Fitting an antibody to a polar face of a cupin

A surface made of charged groups, serines and exposed backbone is comfortable in water. An antibody that covers it must replace the hydrogen bonds that water supplied, while using whatever nonpolar surface lies between them. That is the problem posed by this site on a ChrR-like cupin domain-containing protein from a Deltaproteobacteria bacterium.

Target sequence: MIPYKRYGEKTNDLSWLPISKDNDCKYEVYLIKFDPGSSSNFHRHNGNEEFYVIDGELIDDDGKIFKTGDYVKFGKGSEHSSYSKIGCKLLVILYGGTNEILE

Starting antibody Fv: VH: QVQLVQSGAEVKKPGSSVKVSCKASGYNFTNSMISWVRQAPGQGLEWMGRITIIHGSTNYAQKFQGRVTITADKSTSTAYMELSSLRSEDTAVYYCARDSLDYSDPDYGVYWGQGTTVTVSS VL: QSVLTQPPSASGTPGQRVTISCSGSSSRIGLIGVNWYQQLPGTAPKLLIYDNNKRARGVPDRFSGSKSGTSASLAISGLQSEDEADYYCAALYMSRVVEVFGGGIKLTVL

Predicted starting complex, target first:
Amino acid sequence: MIPYKRYGEKTNDLSWLPISKDNDCKYEVYLIKFDPGSSSNFHRHNGNEEFYVIDGELIDDDGKIFKTGDYVKFGKGSEHSSYSKIGCKLLVILYGGTNEILE
Amino acid sequence: QVQLVQSGAEVKKPGSSVKVSCKASGYNFTNSMISWVRQAPGQGLEWMGRITIIHGSTNYAQKFQGRVTITADKSTSTAYMELSSLRSEDTAVYYCARDSLDYSDPDYGVYWGQGTTVTVSS
Amino acid sequence: QSVLTQPPSASGTPGQRVTISCSGSSSRIGLIGVNWYQQLPGTAPKLLIYDNNKRARGVPDRFSGSKSGTSASLAISGLQSEDEADYYCAALYMSRVVEVFGGGIKLTVL
């Protein structure tokens, strides 16, 4: 796993492992690890994002909690950030477009 | 029992810096977060920032970005907050506060230090 | 900018039930993991309620928390003179992982 960039800057609390990517088909699959107390970028989905919670917990900015074993989908046009107080690992699938960082 | 003991009161001149310490005991320091919160005389609580001890990452309130530095020393179980370019409006009581990263911790919750008075005057 | 809004003051008489409110913006600040703090005059804040409705260790059960939508409440039943204090709500602002405090509410026991 390698450091993930938050707002264009390398982090020491997020790491990821690219698994599969196809620019022509506009999909990407990767693992991401949130260390305790870390967050994702605030972003907009230009396509679909789905993820499986391998371990730990992830809190969405609407207050919904995703736990180990949950499968979650965010559709095109949604905007959000996520936070993991205790840390988590996710398998993420992006398709039909990539995420757009907003702030 | 969770205990946070802060360094003593300080009197500072404008333009200087202050560094407040927060020594933790009675819990797993590494598996926690330390936040710094200040309170000006007669005012409410104002969150300044946080350090997540295990990986050293910090998050700062935008108002303090560029002036505040939060660090920790795992070997002494001590967190530090340094505020630079002090102004008279930085006169406040500065608190450290600990939160656990383990939901099964019998001491789960936020525990506060006694506070450190910092007075900025010429 | 979205903030947590609390009324500046509230009052009650011994034995009564009082409810203290906290409101967040629905667009940018959700009420995520609402904490309630009591601050007695001249002392550090003390955690009463965490994660919206869970009482901290040693807090009497006459203190209770609740959340509905973008609003959170702290209820104090059987009001006592020692409950006279400032009360703050706090919640997480997710996009930068920062905490936001409400302005505080002074509770007077008459």
């Amino acid at each position: 796993m390698i450091p993930y960039k938050r707002y264009g800057e390398k982090t020491n609390d997020l790491s990821w492992l690219p698994i599969s990517k196809d620019n022509d088909c506009k999909y990407e699959v990767y693992l991401i690890k949130f260390d305790p107390g870390s967050s994702s970028n605030f972003h907009r989905h230009n396509g679909n994002e789905e993820f499986y919670v391998i371990d730990g917990e992830l809190i969405d900015d609407d207050g919904k909690i995703f736990k180990t074993g949950d499968y979650v989908k965010f559709g095109k046009g949604s905007e959000h950030s996520s936070y993991s107080k205790i840390g988590c690992k996710l398998l993420v699938i992006l398709y039909g477009g990539t995420n757009e960082i907003l702030e | 029992q969770v205990q946070l003991v802060q360094s003593g009161a300080e009197v500072k001149k404008p333009g200087s810096s202050v560094k407040v310490s927060c020594k933790a005991s009675g819990y797993n320091f590494t598996n926690s977060m330390i936040s710094w919160v200040r309170q000006a005389p007669g005012q409410g609580l104002e969150w300044m920032g946080r350090i997540t001890i295990i990986h050293g990452s910090t998050n700062y309130a935008q108002k303090f970005q560029g002036r505040v530095t939060i660090t920790a020393d795992k070997s002494t179980s001590t967190a530090y907050m340094e505020l630079s370019s002090l102004r008279s409006e930085d006169t406040a009581v500065y608190y450290c506060a600990r939160d656990s990263l383990d939901y099964s911790d019998p001491d789960y919750g936020v525990y506060w230090g006694q506070g450190t008075t910092v007075t900025v005057s010429s | 900018q979205s903030v947590l809004t609390q009324p500046p003051s509230a009052s009650g008489t011994p034995g009564q039930r009082v409810t203290i409110s906290c409101s967040g913006s629905s667009s940018r600040i959700g009420l995520i993991g609402v904490n309630w703090y009591q601050q007695l005059p001249g002392t550090a804040p003390k955690l009463l309620i965490y994660d919206n409705n869970k009482r901290a260790r040693g807090v009497p059960d006459r203190f209770s928390g609740s959340k509905s939508g973008t609003s959170a409440s702290l209820a104090i039943s059987g009001l006592q003179s020692e409950d006279e204090a400032d009360y703050y709500c706090a919640a997480l602002y997710m996009s930068r992982v920062v905490e936001v405090f409400g302005g505080g509410i002074k509770l007077t026991v008459l």

All structures and outcomes here are model predictions, so experiments might show different effects on binding. Antibody residues carry H: or L: for the heavy or light chain, target residues have no prefix, and numbering is sequential along each chain. Each trial is compared with the parent, the best design so far.

Initially, the heavy chain covers P36, K85 and I86, while the light chain lies against Y83 and the stretch around D61.

What happens when L:R28→V is paired with L:M94→K? The pair is expected to reduce affinity. In the parent, L:R28 rests against F42, and L:M94 lies across I59, D60, D61, S82 and Y83. Lysine might seem suited to those aspartates, but burying its charge could be costly. The variant cannot be placed reliably, so neither change can be singled out.

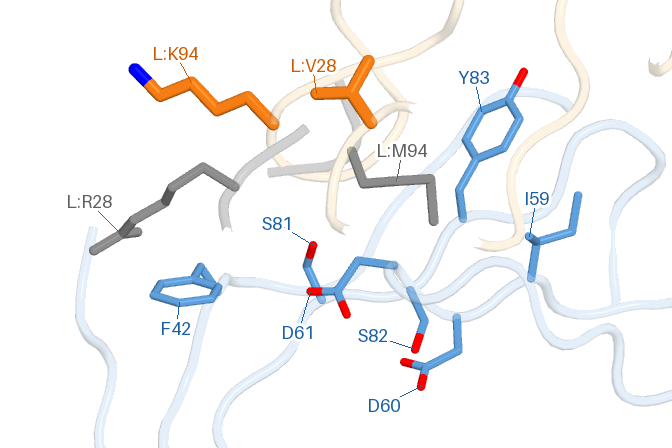
L:R28→V and L:M94→K overlaid on the parent's pose near F42, D61 and Y83, with old side chains gray, new ones orange and target residues blue. Each close-up shows one of several predicted models, with close polar atoms joined by dashes; some don't hold up in repeat predictions, and the text doesn't count them.

How do H:Y103→M and L:L92→W fare together? The modelled interface deteriorates sharply. The parent's H:Y103 hydrogen-bonds to E57 and touches I86, while L:L92 meets Y83. Methionine lacks the hydroxyl and tryptophan needs more room, but with no dependable pose, either explanation is conjecture.

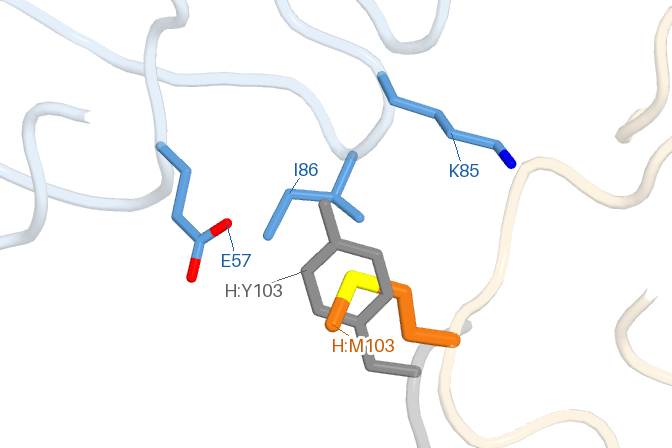
H:Y103→M beside E57, K85 and I86.

What about H:Y103→L with L:M94→V? Predicted affinity is about the same, and the parent stays. Leucine keeps the contact with I86 but gives up the hydrogen bond to E57. Valine no longer reaches I59 or D60, sitting instead against D61, S81, S82 and Y83. Unless the changes offset each other, smaller nonpolar side chains seem adequate at both positions.

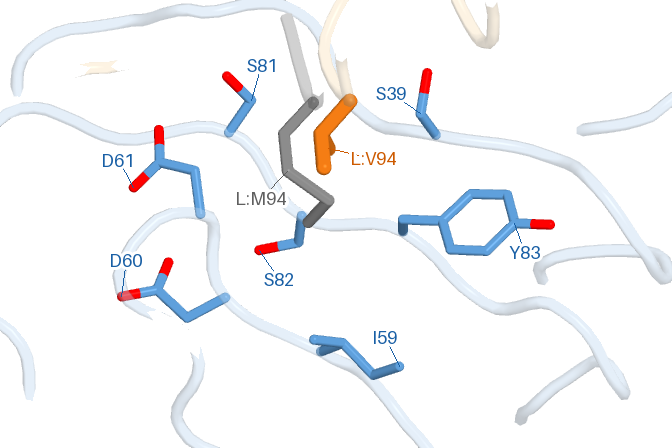
L:M94→V among I59, D61, S82 and Y83.

Does H:N59→L make a difference? The calculation is essentially indifferent, and the change is dropped. Neither asparagine nor leucine makes lasting contact with the target from this spot in CDR-H2, which probably explains why its polarity matters little.

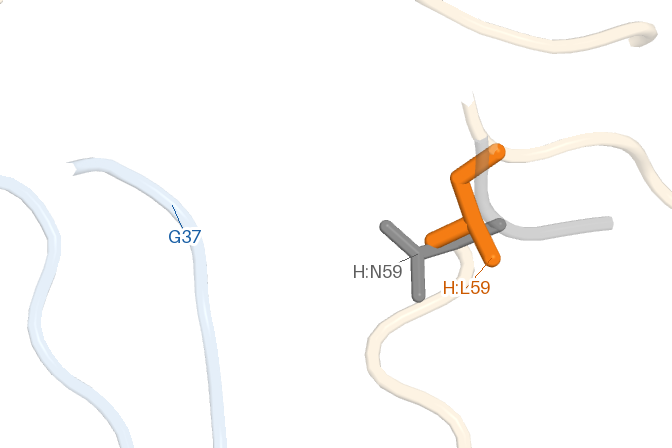
H:N59→L shown with G37.

What follows from combining H:L101→K and L:L92→T? This is computed to be strongly unfavorable. The parent's H:L101, in CDR-H3, nestles against P36 and K85, and L:L92 touches Y83. No trustworthy arrangement emerges for the variant. A positive charge beside K85 could be responsible, as could reduced nonpolar cover for Y83.

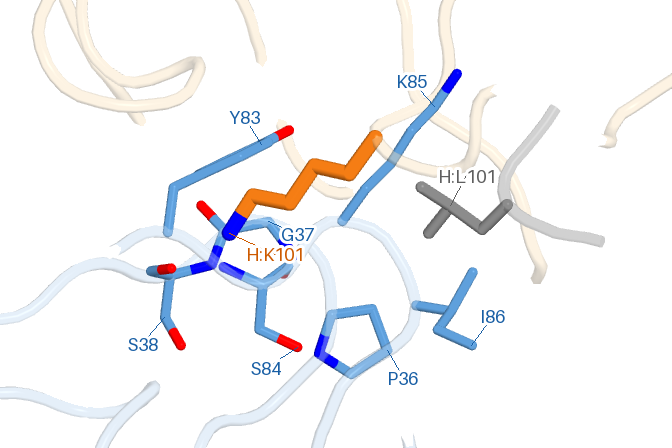
H:L101→K overlaid on the parent's pose near P36, K85 and I86.

Does the choice of basic side chain matter in L:R96→K? The modelled interface fares about as well as before, so arginine stays. This CDR-L3 residue loses its contact with Y7 on becoming lysine, while H:T52 picks up one with P36. The Y7 contact appears dispensable, or at least easily compensated.

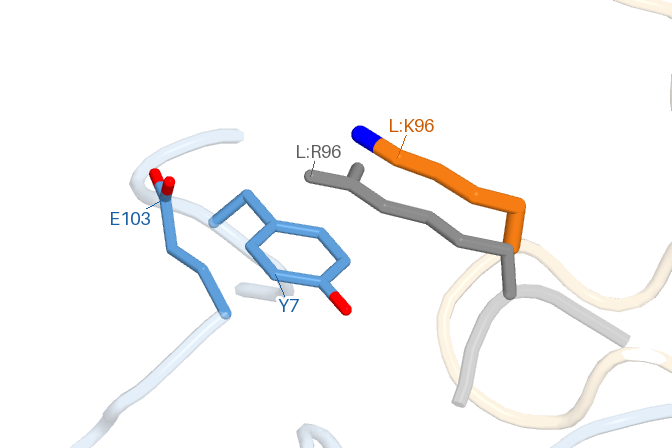
L:R96→K shown with Y7 and E103.

What does H:H55→T do in CDR-H2? It is expected to enhance affinity, and this variant becomes the parent. Histidine touches D13 and D35, hydrogen-bonds to the backbone of P36, and bonds through its own backbone to N12. Threonine retains only the D35 contact. Elsewhere, however, H:T52 meets P36, L:R28 forms a salt bridge with E103, and the L:M94 backbone bonds to S39. The smaller residue may let both chains settle more comfortably.

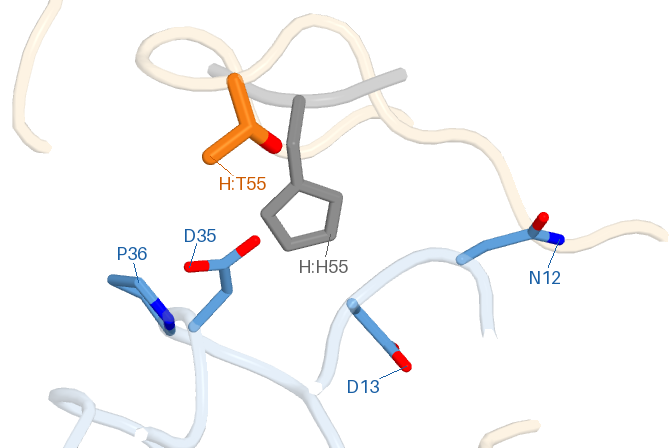
H:H55→T beside N12, D13, D35 and P36.

How does CDR-H3 respond to H:L101→P? The change is heavily disfavored by the calculation. Leucine lies against P36 and K85, whereas the proline variant has no well-defined position on the target. Proline is also nonpolar, but it reaches less far and restricts the backbone, so lost packing or a distorted loop could be the cause.

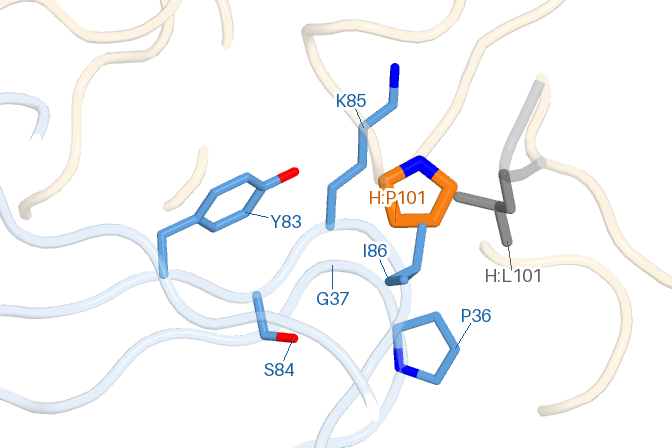
H:L101→P overlaid on the parent's pose near P36, Y83 and K85.

What comes of putting an amide into CDR-L3 with L:V97→N? The modelled interface improves, and the change is carried forward. Valine touches S39 and Y83. Asparagine stays against S39 and hydrogen-bonds to the backbone of G37, as H:R50 now does too. Meanwhile, H:Y103 goes from touching E57 to hydrogen-bonding with it, and the L:R28 salt bridge disappears. A plausible reason for the gain is that the exposed glycine backbone finds polar partners, a role valine's side chain cannot fill.

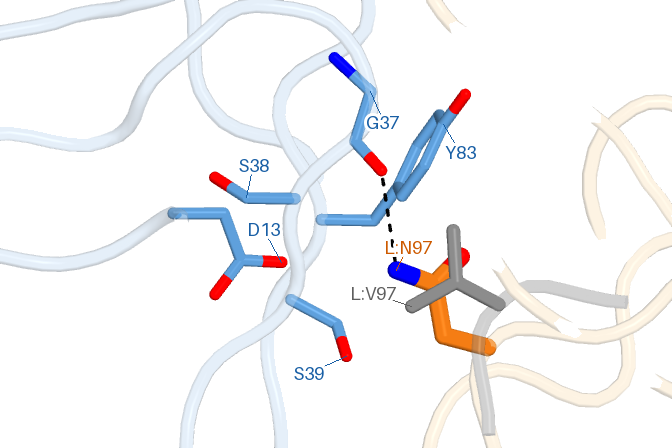
L:V97→N beside G37, S39 and Y83.

What does L:L92→W do by itself? It is expected to hurt binding. Tryptophan contacts Y83 just as leucine does, but L:N97 trades its hydrogen bond to G37 for one to S39. The H:S100 backbone also loses its bond to K85, and L:M94 leaves D60. The bulky ring seems to keep its local contact at the expense of the wider fit.

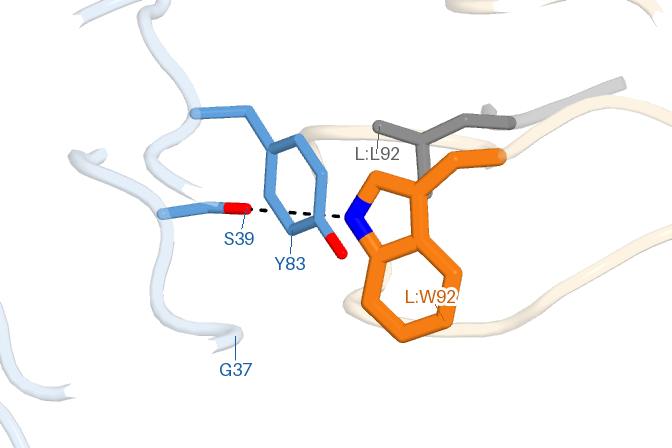
L:L92→W shown with G37, S39 and Y83.

Where do H:M33→V and H:D99→W lead? Together they are expected to reduce affinity greatly. Both original residues meet K85, methionine through packing and aspartate through a salt bridge. Replacing the lysine's charge partner with a large ring is a likely problem, although the variant's placement is uncertain and the shorter valine may contribute.

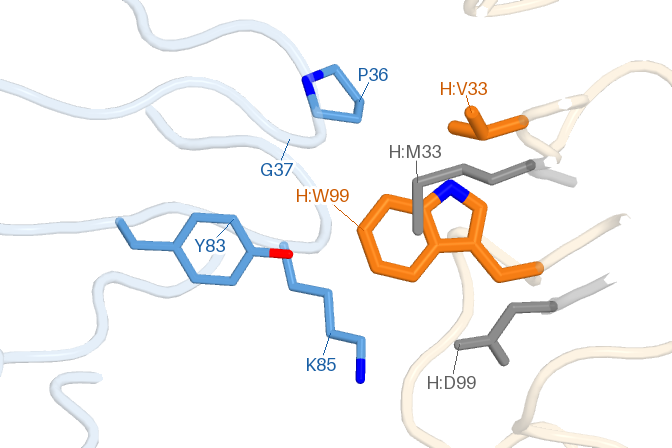
H:M33→V and H:D99→W near P36, Y83 and K85.

What is the effect of removing a methyl group through H:T55→S? Predicted affinity hardly moves, and threonine is retained. Serine has no persistent contact with the target, so the touch on D35 seems to be worth little. This fits the idea that small size matters more here than any particular interaction.

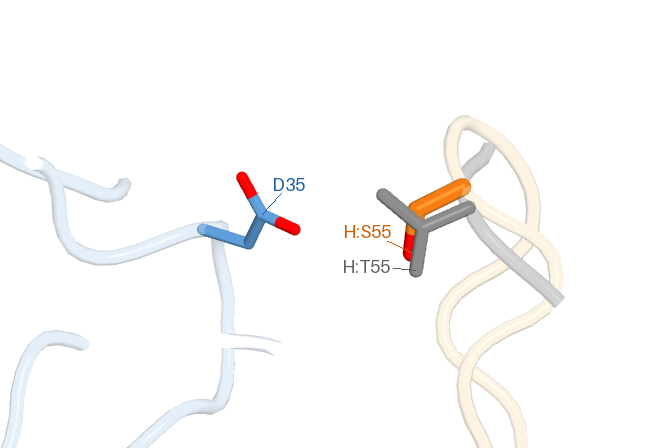
H:T55→S shown with D35.

How does the neighboring pair H:S100→R and H:L101→F perform? The calculation disfavors it by a wide margin. In the parent, the H:S100 backbone bonds to K85 while H:L101 lies against K85 and P36. The variant yields no convincing pose. Extra bulk or positive charge near the lysine could be to blame, but the two changes cannot be separated.

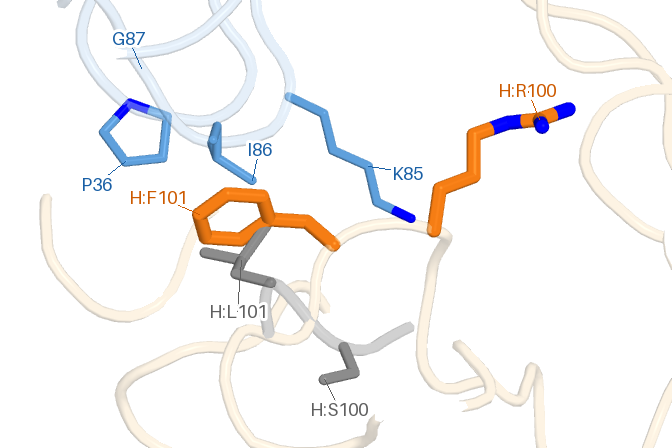
H:S100→R and H:L101→F overlaid on the parent's pose near P36, K85 and I86.

And if L:I32→V accompanies L:M94→V? The combination is computed to be favorable and becomes the parent. In CDR-L1, L:V32 keeps the contacts that isoleucine makes with I59 and D61. L:V94 lets go of I59 and D60 but preserves the backbone bond to S39 and the packing against D61, S81, S82 and Y83. Next door, L:S95 gains a hydrogen bond to E103 and a backbone bond to S81. Shorter side chains may let CDR-L3 sit closer, though neither change can take the credit alone.

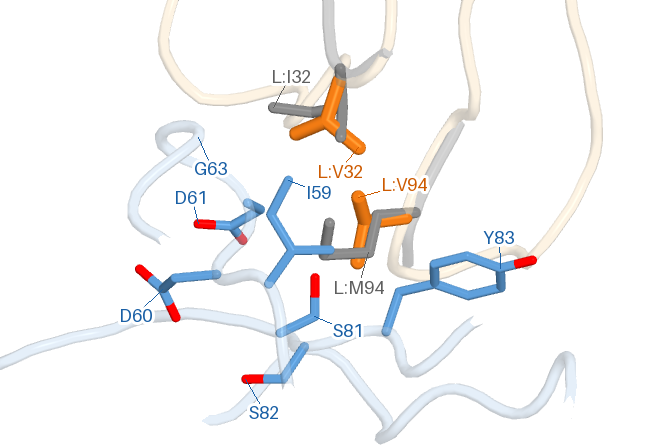
L:I32→V and L:M94→V among I59, D61, S81 and Y83.

What results from H:Y108→N together with L:R28→N? The modelled interface deteriorates. Tyrosine's hydrogen bond to K85 is lost, and neither asparagine holds a contact with the target. The backbone bonds from H:S100 to K85 and from L:S95 to S81 also go. Since L:R28 only grazes F42 and E79 in the parent, the tyrosine is the more tempting explanation, but this pairing does not isolate it.

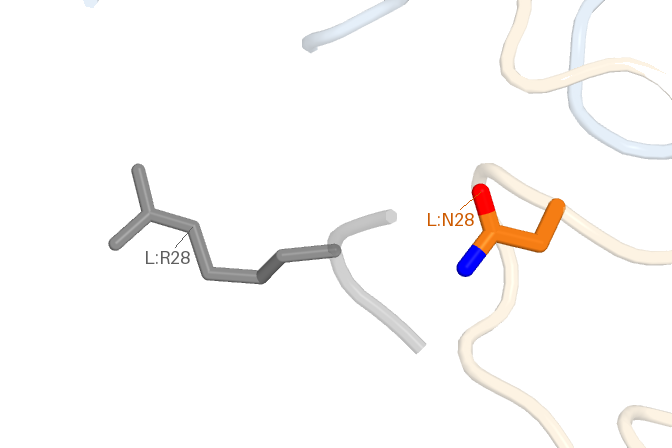
L:R28→N, with the parent overlaid on the variant's pose and no target residue close enough to draw.

The best design of the series carries H:H55→T, L:I32→V, L:M94→V and L:V97→N. The calculation favors it far above the start, with moderate confidence in its predicted interface.

Its sequence: VH: QVQLVQSGAEVKKPGSSVKVSCKASGYNFTNSMISWVRQAPGQGLEWMGRITIITGSTNYAQKFQGRVTITADKSTSTAYMELSSLRSEDTAVYYCARDSLDYSDPDYGVYWGQGTTVTVSS VL: QSVLTQPPSASGTPGQRVTISCSGSSSRIGLVGVNWYQQLPGTAPKLLIYDNNKRARGVPDRFSGSKSGTSASLAISGLQSEDEADYYCAALYVSRNVEVFGGGIKLTVL

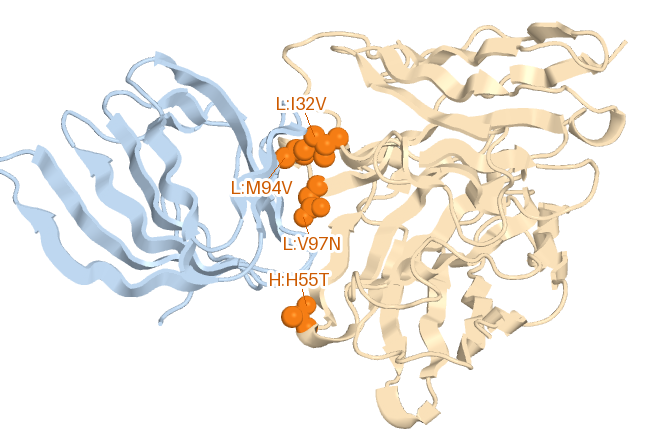
The whole final complex, with the target pale blue, the antibody pale orange and side chains that differ from the start as orange spheres.

Taken together, the predictions favor a binder that surrounds K85 with complementary chemistry: an acid at H:D99, hydrogen bonds from H:Y108 and the H:S100 backbone, and a leucine at H:L101 that also covers P36. Every variant that alters this group is disfavored, although only the proline change is tested alone.

Around Y83 and D61, they favor modest aliphatic side chains such as L:L92, L:V94 and L:V32, with a polar L:N97 to meet the backbone of G37. Near D35, a small threonine or serine suits H:55, while H:59 and L:96 tolerate the alternatives tried. The things to avoid are proline at H:101, tryptophan at L:92 and, more tentatively, added bulk or positive charge beside K85.